Antibody variants against the PB1 domain of Par6 gamma

The target is the PB1 domain of human Partitioning defective 6 homolog gamma, a cell polarity protein.

Target sequence: AVEVKSKFGAEFRRFSLDRHKPGKFEDFYKLVVHTHHISNSDVTIGYADVHGDLLPINNDDNFCKAVSSANPLLRVFIQKR

The binder is an antibody Fv, starting from: VH: QVQLVESGGGVVQPGRSLRLSCAASGFTFSERGMHWVRQAPGKGLEWVAVIYRDGKDKYSVDSVKGRFTISRDNSKNTLFLQMNSLRAEDTAVYYCAKQERYEDSDDTIAVWGQGTTVTVSS VL: QSVLTQPPSVSAAPGQKVTISCSGSSSKFESSDISWYQQLPGTAPKLLIYDNSKRPSGIPDRFSGSKSGTSTTLGITGLQTGDEADYYCGTLVLDTMQTVFGGGTKLTVL

Structure prediction before any mutation:
Amino acid sequence: AVEVKSKFGAEFRRFSLDRHKPGKFEDFYKLVVHTHHISNSDVTIGYADVHGDLLPINNDDNFCKAVSSANPLLRVFIQKR
Amino acid sequence: QVQLVESGGGVVQPGRSLRLSCAASGFTFSERGMHWVRQAPGKGLEWVAVIYRDGKDKYSVDSVKGRFTISRDNSKNTLFLQMNSLRAEDTAVYYCAKQERYEDSDDTIAVWGQGTTVTVSS
Amino acid sequence: QSVLTQPPSVSAAPGQKVTISCSGSSSKFESSDISWYQQLPGTAPKLLIYDNSKRPSGIPDRFSGSKSGTSTTLGITGLQTGDEADYYCGTLVLDTMQTVFGGGTKLTVL
């Protein structure tokens, strides 16, 4: 399992993803928006890789890469658009 | 401690090129994102570009896209800014800056060099 | 389009408190992390505050930061003449991966 620590401003949330079946980016996007109670606004999602660089999560490929990079924590950052 | 020393500034005519360098020491250069930030005389700070640790991910402000290229040589602990097609509005002090990773924070521009001056005039 | 707005100048007497505001132009700044920078005359900027309210090592606690919505405030108590400087807020705009600075605020200690 991958532990996600999701940051929206000063708000932090934690949830788990299956490392081998993390789902689609669209489902992750909806989970993030729901978890942080974000309504009537699109968001941008990024993550910190193992070296601390900030990278985007905006499609299935980079979402899969983000989940694969976690060991076991995935730090995610969210901003309203 | 952390030192960032910029060089390569000077006086050039519009349309010409200039390459800035930033020599870094006191930290593991290859593990940190690096920035260029400029400040025109009497004006505020304007972010120019960032390059992440392996040189693959780069971003720049729209006004310099297609003209400026940020790059790095991790084996020499050196950051570069290639500035082509220079305009009068590119006249500024150019600062090299180091990104820092703070726990639970996104990227922060934390340590700045003293700057190198670029003057574009006819 | 992403703009951080600061007052052009503020002033206060030695020993007093001053605040400097940094206002975001859109709702995207509700969830952003603001940094504050001090630029003394003739010098490079120096980080004062990161993540809205945290101080790096070596920054005295008379410098503080707070955030409410799209608005962020730098507070300086016990003003000293050495605090005369330009102050900038800045943040990463995640959708462009670009950093944006406010226009700067000149602090005069009278």

The target site lies mostly on strands and includes basic residues (K5, K7, R75, K80, R81), acidic residues (D49, D53) and hydrophobic residues (F12, L54, L55, F77). Numbering is sequential along each chain. All structures and binding effects described here are predicted by computation, and none is measured in a laboratory.

Each design is compared with the parent sequence, the best one so far, and its changes are carried forward only if it ranks higher.

1. What happens with heavy-chain D to M at position 57 and light-chain S to E at position 27? Prediction: the design ranks about the same. In CDR-H2, M57 rests against target L55, while E27 in CDR-L1 gains a salt bridge to target K80 and a hydrogen bond to target S41. Heavy-chain R53 loses some contacts with target D49 and D53, which may offset the gains.

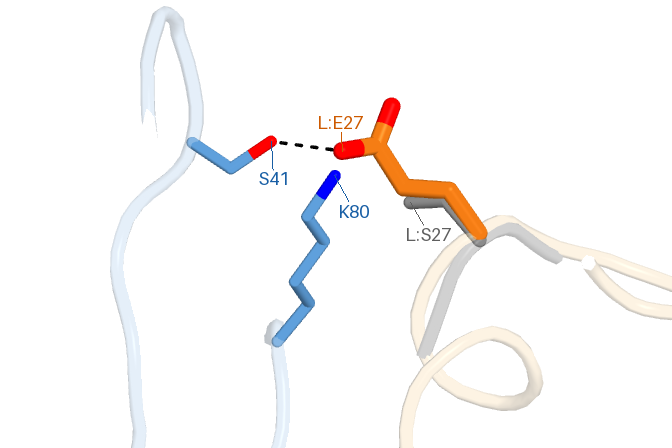
Light-chain S to E at position 27 beside target S41 and K80, with the old side chain gray, the new one orange and target residues blue. These views use one predicted model apiece and draw its polar contacts as dashes; a bond that most other predictions lack is treated as absent in the text.

2. How does light-chain E to W at position 30 fare? Prediction: it ranks far lower. In the parent sequence, this CDR-L1 glutamate pairs with target K80. Tryptophan removes the charge and adds a large ring that may not fit, but the modelled complex is too uncertain to show the cause.

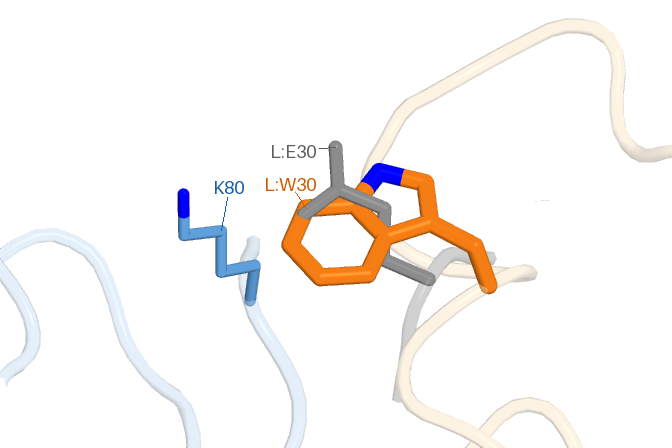
Light-chain E to W at position 30, with target K80.

3. What about heavy-chain Y to M at position 52 and R to Y at position 53, with light-chain M to T at position 97? Prediction: the design comes out behind. Both CDR-H2 residues still touch target D53, but neutral tyrosine cannot make arginine's salt bridges to target D49 and D53. In CDR-L3, the shorter T97 loses hold of target L54. Either loss could contribute.

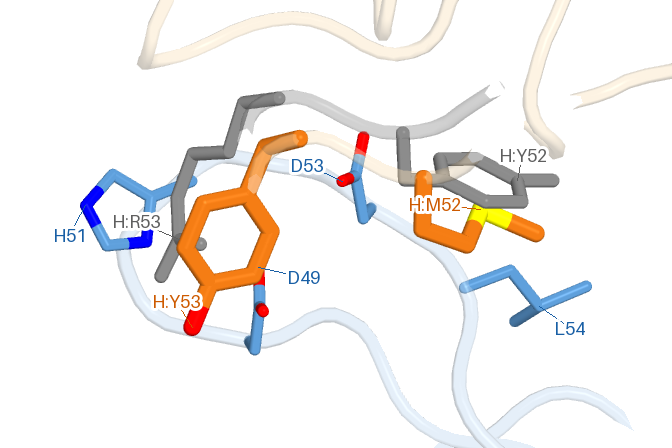
Heavy-chain Y to M at position 52 and R to Y at position 53, with target D49, H51, D53 and L54.

4. What follows from heavy-chain R to S at position 53, with light-chain V to I at position 93 and D to P at position 95? Prediction: this design is expected to bind far worse. Serine lacks the charge that pairs with target D49 and D53, and proline may distort CDR-L3 where light-chain D95 meets target T44. With no reliable structure, both explanations remain guesses.

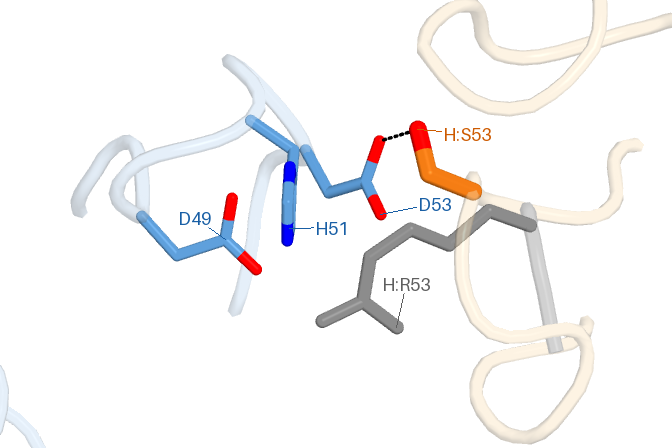
Heavy-chain R to S at position 53, with target D49, H51 and D53.

5. How do light-chain E to P at position 30, S to H at position 31 and D to A at position 51 affect the complex? Prediction: together they destabilize it. In the parent sequence, light-chain E30 and D51 (CDR-L2) pair with target K80 and K7 respectively, and S31 sits against target F8. Removing the acids or crowding that spot could be responsible, though the new contacts cannot be placed reliably.

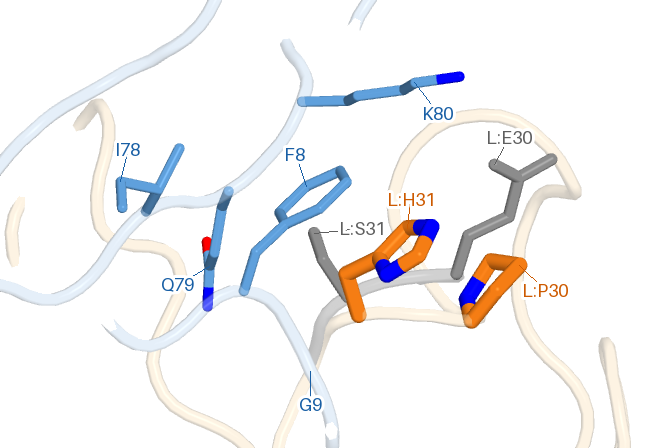
Light-chain E to P at position 30 and S to H at position 31, with target F8, G9, I78, Q79 and K80.

6. Where do heavy-chain R to P at position 101 and light-chain K to S at position 28 leave the design? Prediction: about level with the parent sequence. Their respective contacts with target G52 and R81 fade, while other binder residues gain hydrogen bonds to the target. Neither long side chain appears essential here.

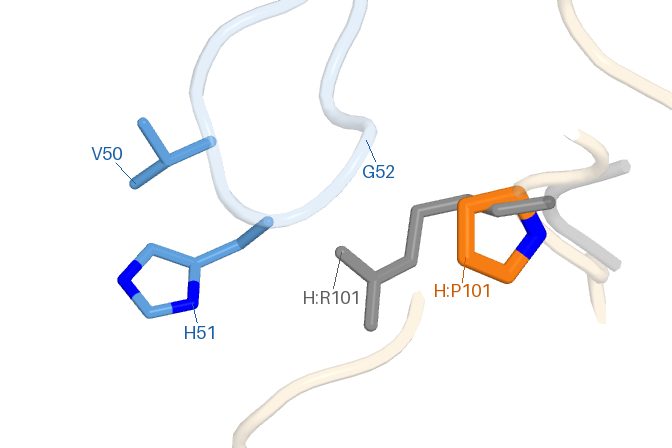
Heavy-chain R to P at position 101, with target V50, H51 and G52.

7. What comes of heavy-chain D to P at position 107 and light-chain V to I at position 93? Prediction: the design ranks higher and becomes the parent sequence. In CDR-H3, P107 settles against target L54, which aspartate only grazes, and a nonpolar ring plausibly suits that leucine better. Light-chain L92 and M97 gain contacts with target L54 and P56 respectively. Light-chain I93 only brushes target Q79, as valine does, but its share cannot be separated.

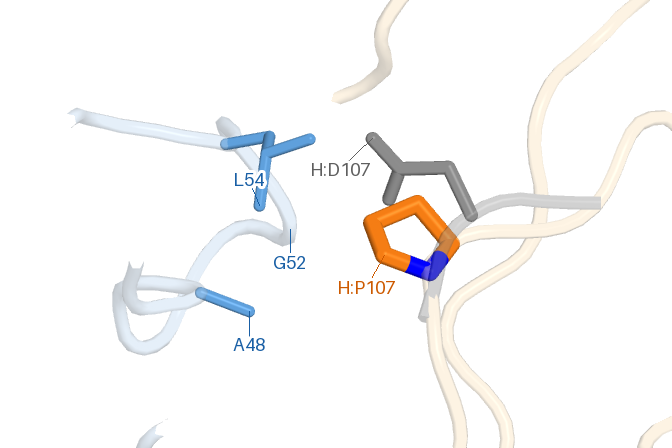
Heavy-chain D to P at position 107, with target A48, G52 and L54.

8. What about heavy-chain E to T at position 31 and Q to H at position 99, with light-chain E to T at position 30? Prediction: the ranking hardly moves. Contact with target H51 fades, and both the hydrogen bond to the target G52 backbone and the salt bridge to target K80 disappear. That bridge seems dispensable, suggesting that tryptophan's bulk matters more than the lost charge in design 2.

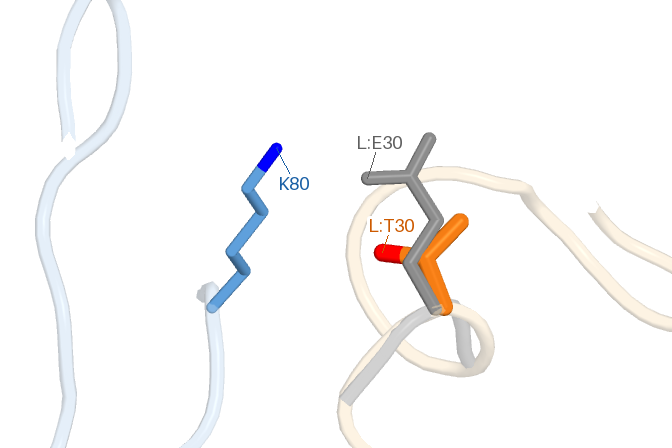
Light-chain E to T at position 30, with target K80.

9. How does light-chain D to S at position 95 compare? Prediction: binding is essentially unchanged. Both small, polar residues lie against target T44, so this CDR-L3 position does not seem to need a charge.

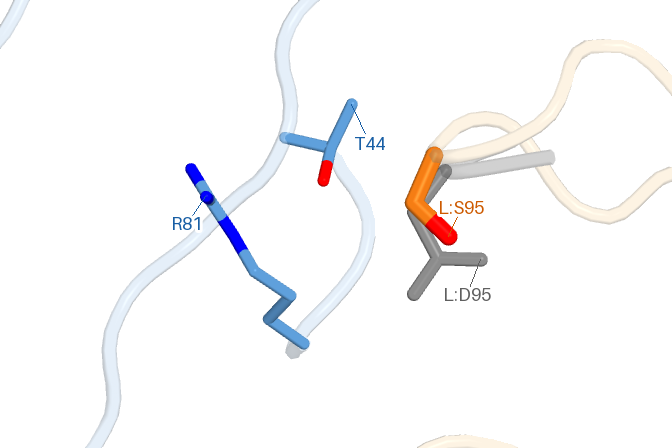
Light-chain D to S at position 95, with target T44 and R81.

10. What happens with heavy-chain D to L at position 57, plus light-chain S to N at position 32 and D to Y at position 33? Prediction: the design roughly ties with the parent sequence. Light-chain Y33 trades a salt bridge to target K7 for packing against K7 and G9 and a hydrogen bond to the G9 backbone, perhaps an even exchange. The other changed residues keep similar contacts, while heavy-chain R53 loses its bridge to target D49.

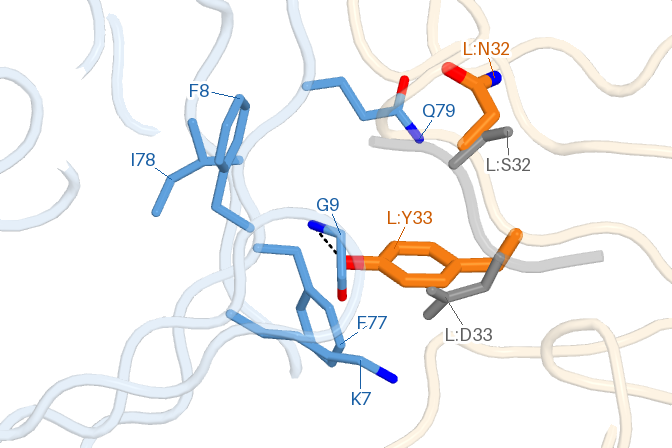
Light-chain S to N at position 32 and D to Y at position 33, with target K7, F8, G9, F77, I78 and Q79.

11. How do heavy-chain R to M at position 53 and light-chain D to T at position 33 fare? Prediction: the pair ranks lower. Methionine touches target D49 and H51 but forms no salt bridges, and threonine scarcely reaches target K7. Lost charge pairing is a likely cause, even though heavy-chain D106 picks up a bridge to target K7.

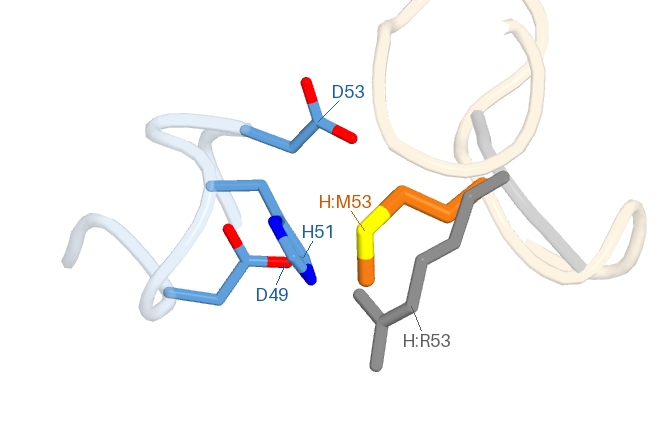
Heavy-chain R to M at position 53, with target D49, H51 and D53.

12. What follows from heavy-chain E to P at position 103 and D to P at position 106, with light-chain D to E at position 33? Prediction: the design comes out ahead and is the new parent sequence. Heavy-chain P106 stays against target F77, light-chain E33 keeps the bridge to target K7, and heavy-chain P103 gives up a bridge to target R75. These contacts do not explain the gain, although the prolines may stiffen CDR-H3 in a useful shape.

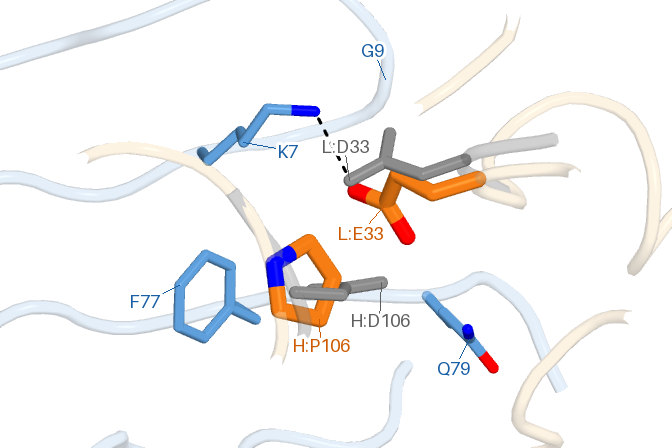
Light-chain D to E at position 33 and heavy-chain D to P at position 106, with target K7, G9, F77 and Q79.

13. What does light-chain L to T at position 92 do? Prediction: it ranks slightly higher and joins the parent sequence. Threonine keeps this CDR-L3 position's contact with target L54 and its backbone hydrogen bond to target Q79, while light-chain L94 loses contact with target T44. The reason for the small gain is unclear.

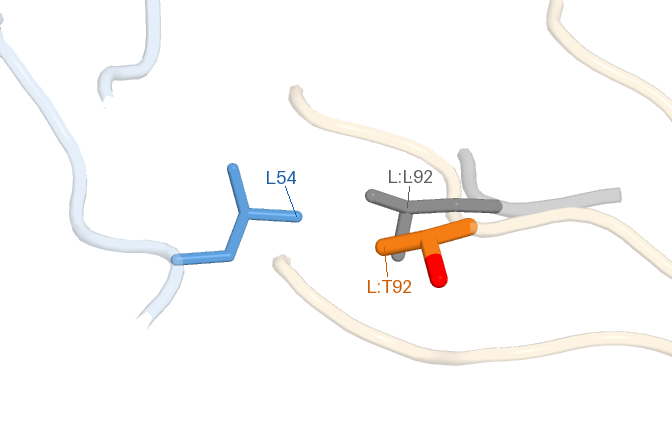
Light-chain L to T at position 92, with target L54.

14. What does light-chain S to I at position 31 do? Prediction: the design is expected to bind worse. Isoleucine lies against target F8 and K80 but lacks serine's hydrogen bond to the K80 backbone. A small hydroxyl side chain probably suits this spot better than hydrophobic bulk.

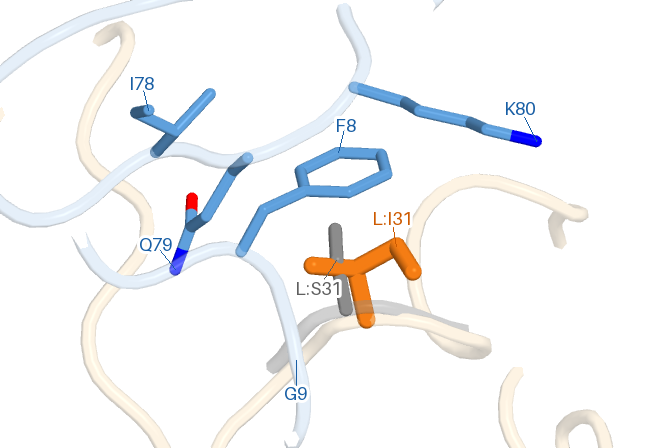
Light-chain S to I at position 31, with target F8, G9, I78, Q79 and K80.

15. How do heavy-chain D to V at position 104 and S to L at position 105, with light-chain E to Y at position 30, affect the complex? Prediction: they greatly destabilize it. Heavy-chain V104 touches target K5, F12 and R75 but loses aspartate's salt bridges to K5 and R75, and heavy-chain L105 puts a nonpolar group against target K7. Light-chain Y30 loses contact with target K80. Depriving this basic surface of acidic partners may explain the drop, but no single change can be blamed.

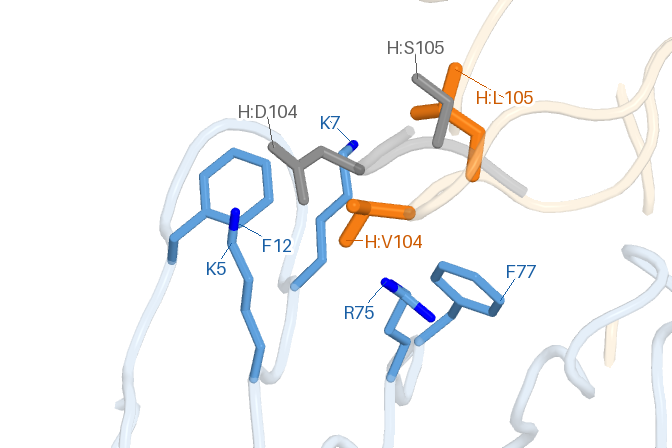
Heavy-chain D to V at position 104 and S to L at position 105, with target K5, K7, F12, R75 and F77.

Design 13 ranks highest overall and is predicted to bind far better than the start, with a confidently modelled interface. It carries heavy-chain P103, P106 and P107 and light-chain E33, T92 and I93.

Final sequence: VH: QVQLVESGGGVVQPGRSLRLSCAASGFTFSERGMHWVRQAPGKGLEWVAVIYRDGKDKYSVDSVKGRFTISRDNSKNTLFLQMNSLRAEDTAVYYCAKQERYPDSPPTIAVWGQGTTVTVSS VL: QSVLTQPPSVSAAPGQKVTISCSGSSSKFESSEISWYQQLPGTAPKLLIYDNSKRPSGIPDRFSGSKSGTSTTLGITGLQTGDEADYYCGTTILDTMQTVFGGGTKLTVL

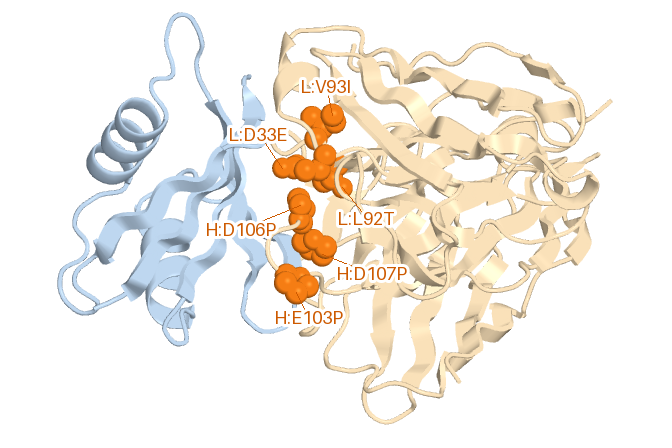
The final complex, with the target pale blue, the binder pale orange and side chains that differ from the start as orange spheres.

Against this target, the predictions favor complementary charges around a nonpolar patch. Heavy-chain R53 meets target D49 and D53, heavy-chain D104 meets target K5 and R75, and light-chain E33 and D51 meet target K7, although the evidence for each comes from combined changes. Heavy-chain P106 and P107 and light-chain L94 and M97 cover the patch formed by target L54 and F77. Serine is favored at light-chain position 31, and threonine slightly at 92. Heavy-chain positions 57 and 101 appear tolerant, and the light chain accepts T30, Y33 or S95 in the designs tried.

The predictions argue against uncharged residues at heavy-chain position 53, hydrophobic replacements at heavy-chain 104 and 105, aromatic rings at light-chain 30 and bulky residues at light-chain 31. Proline appears to suit CDR-H3, but at light-chain 30 or 95 it occurs only in designs that rank lower.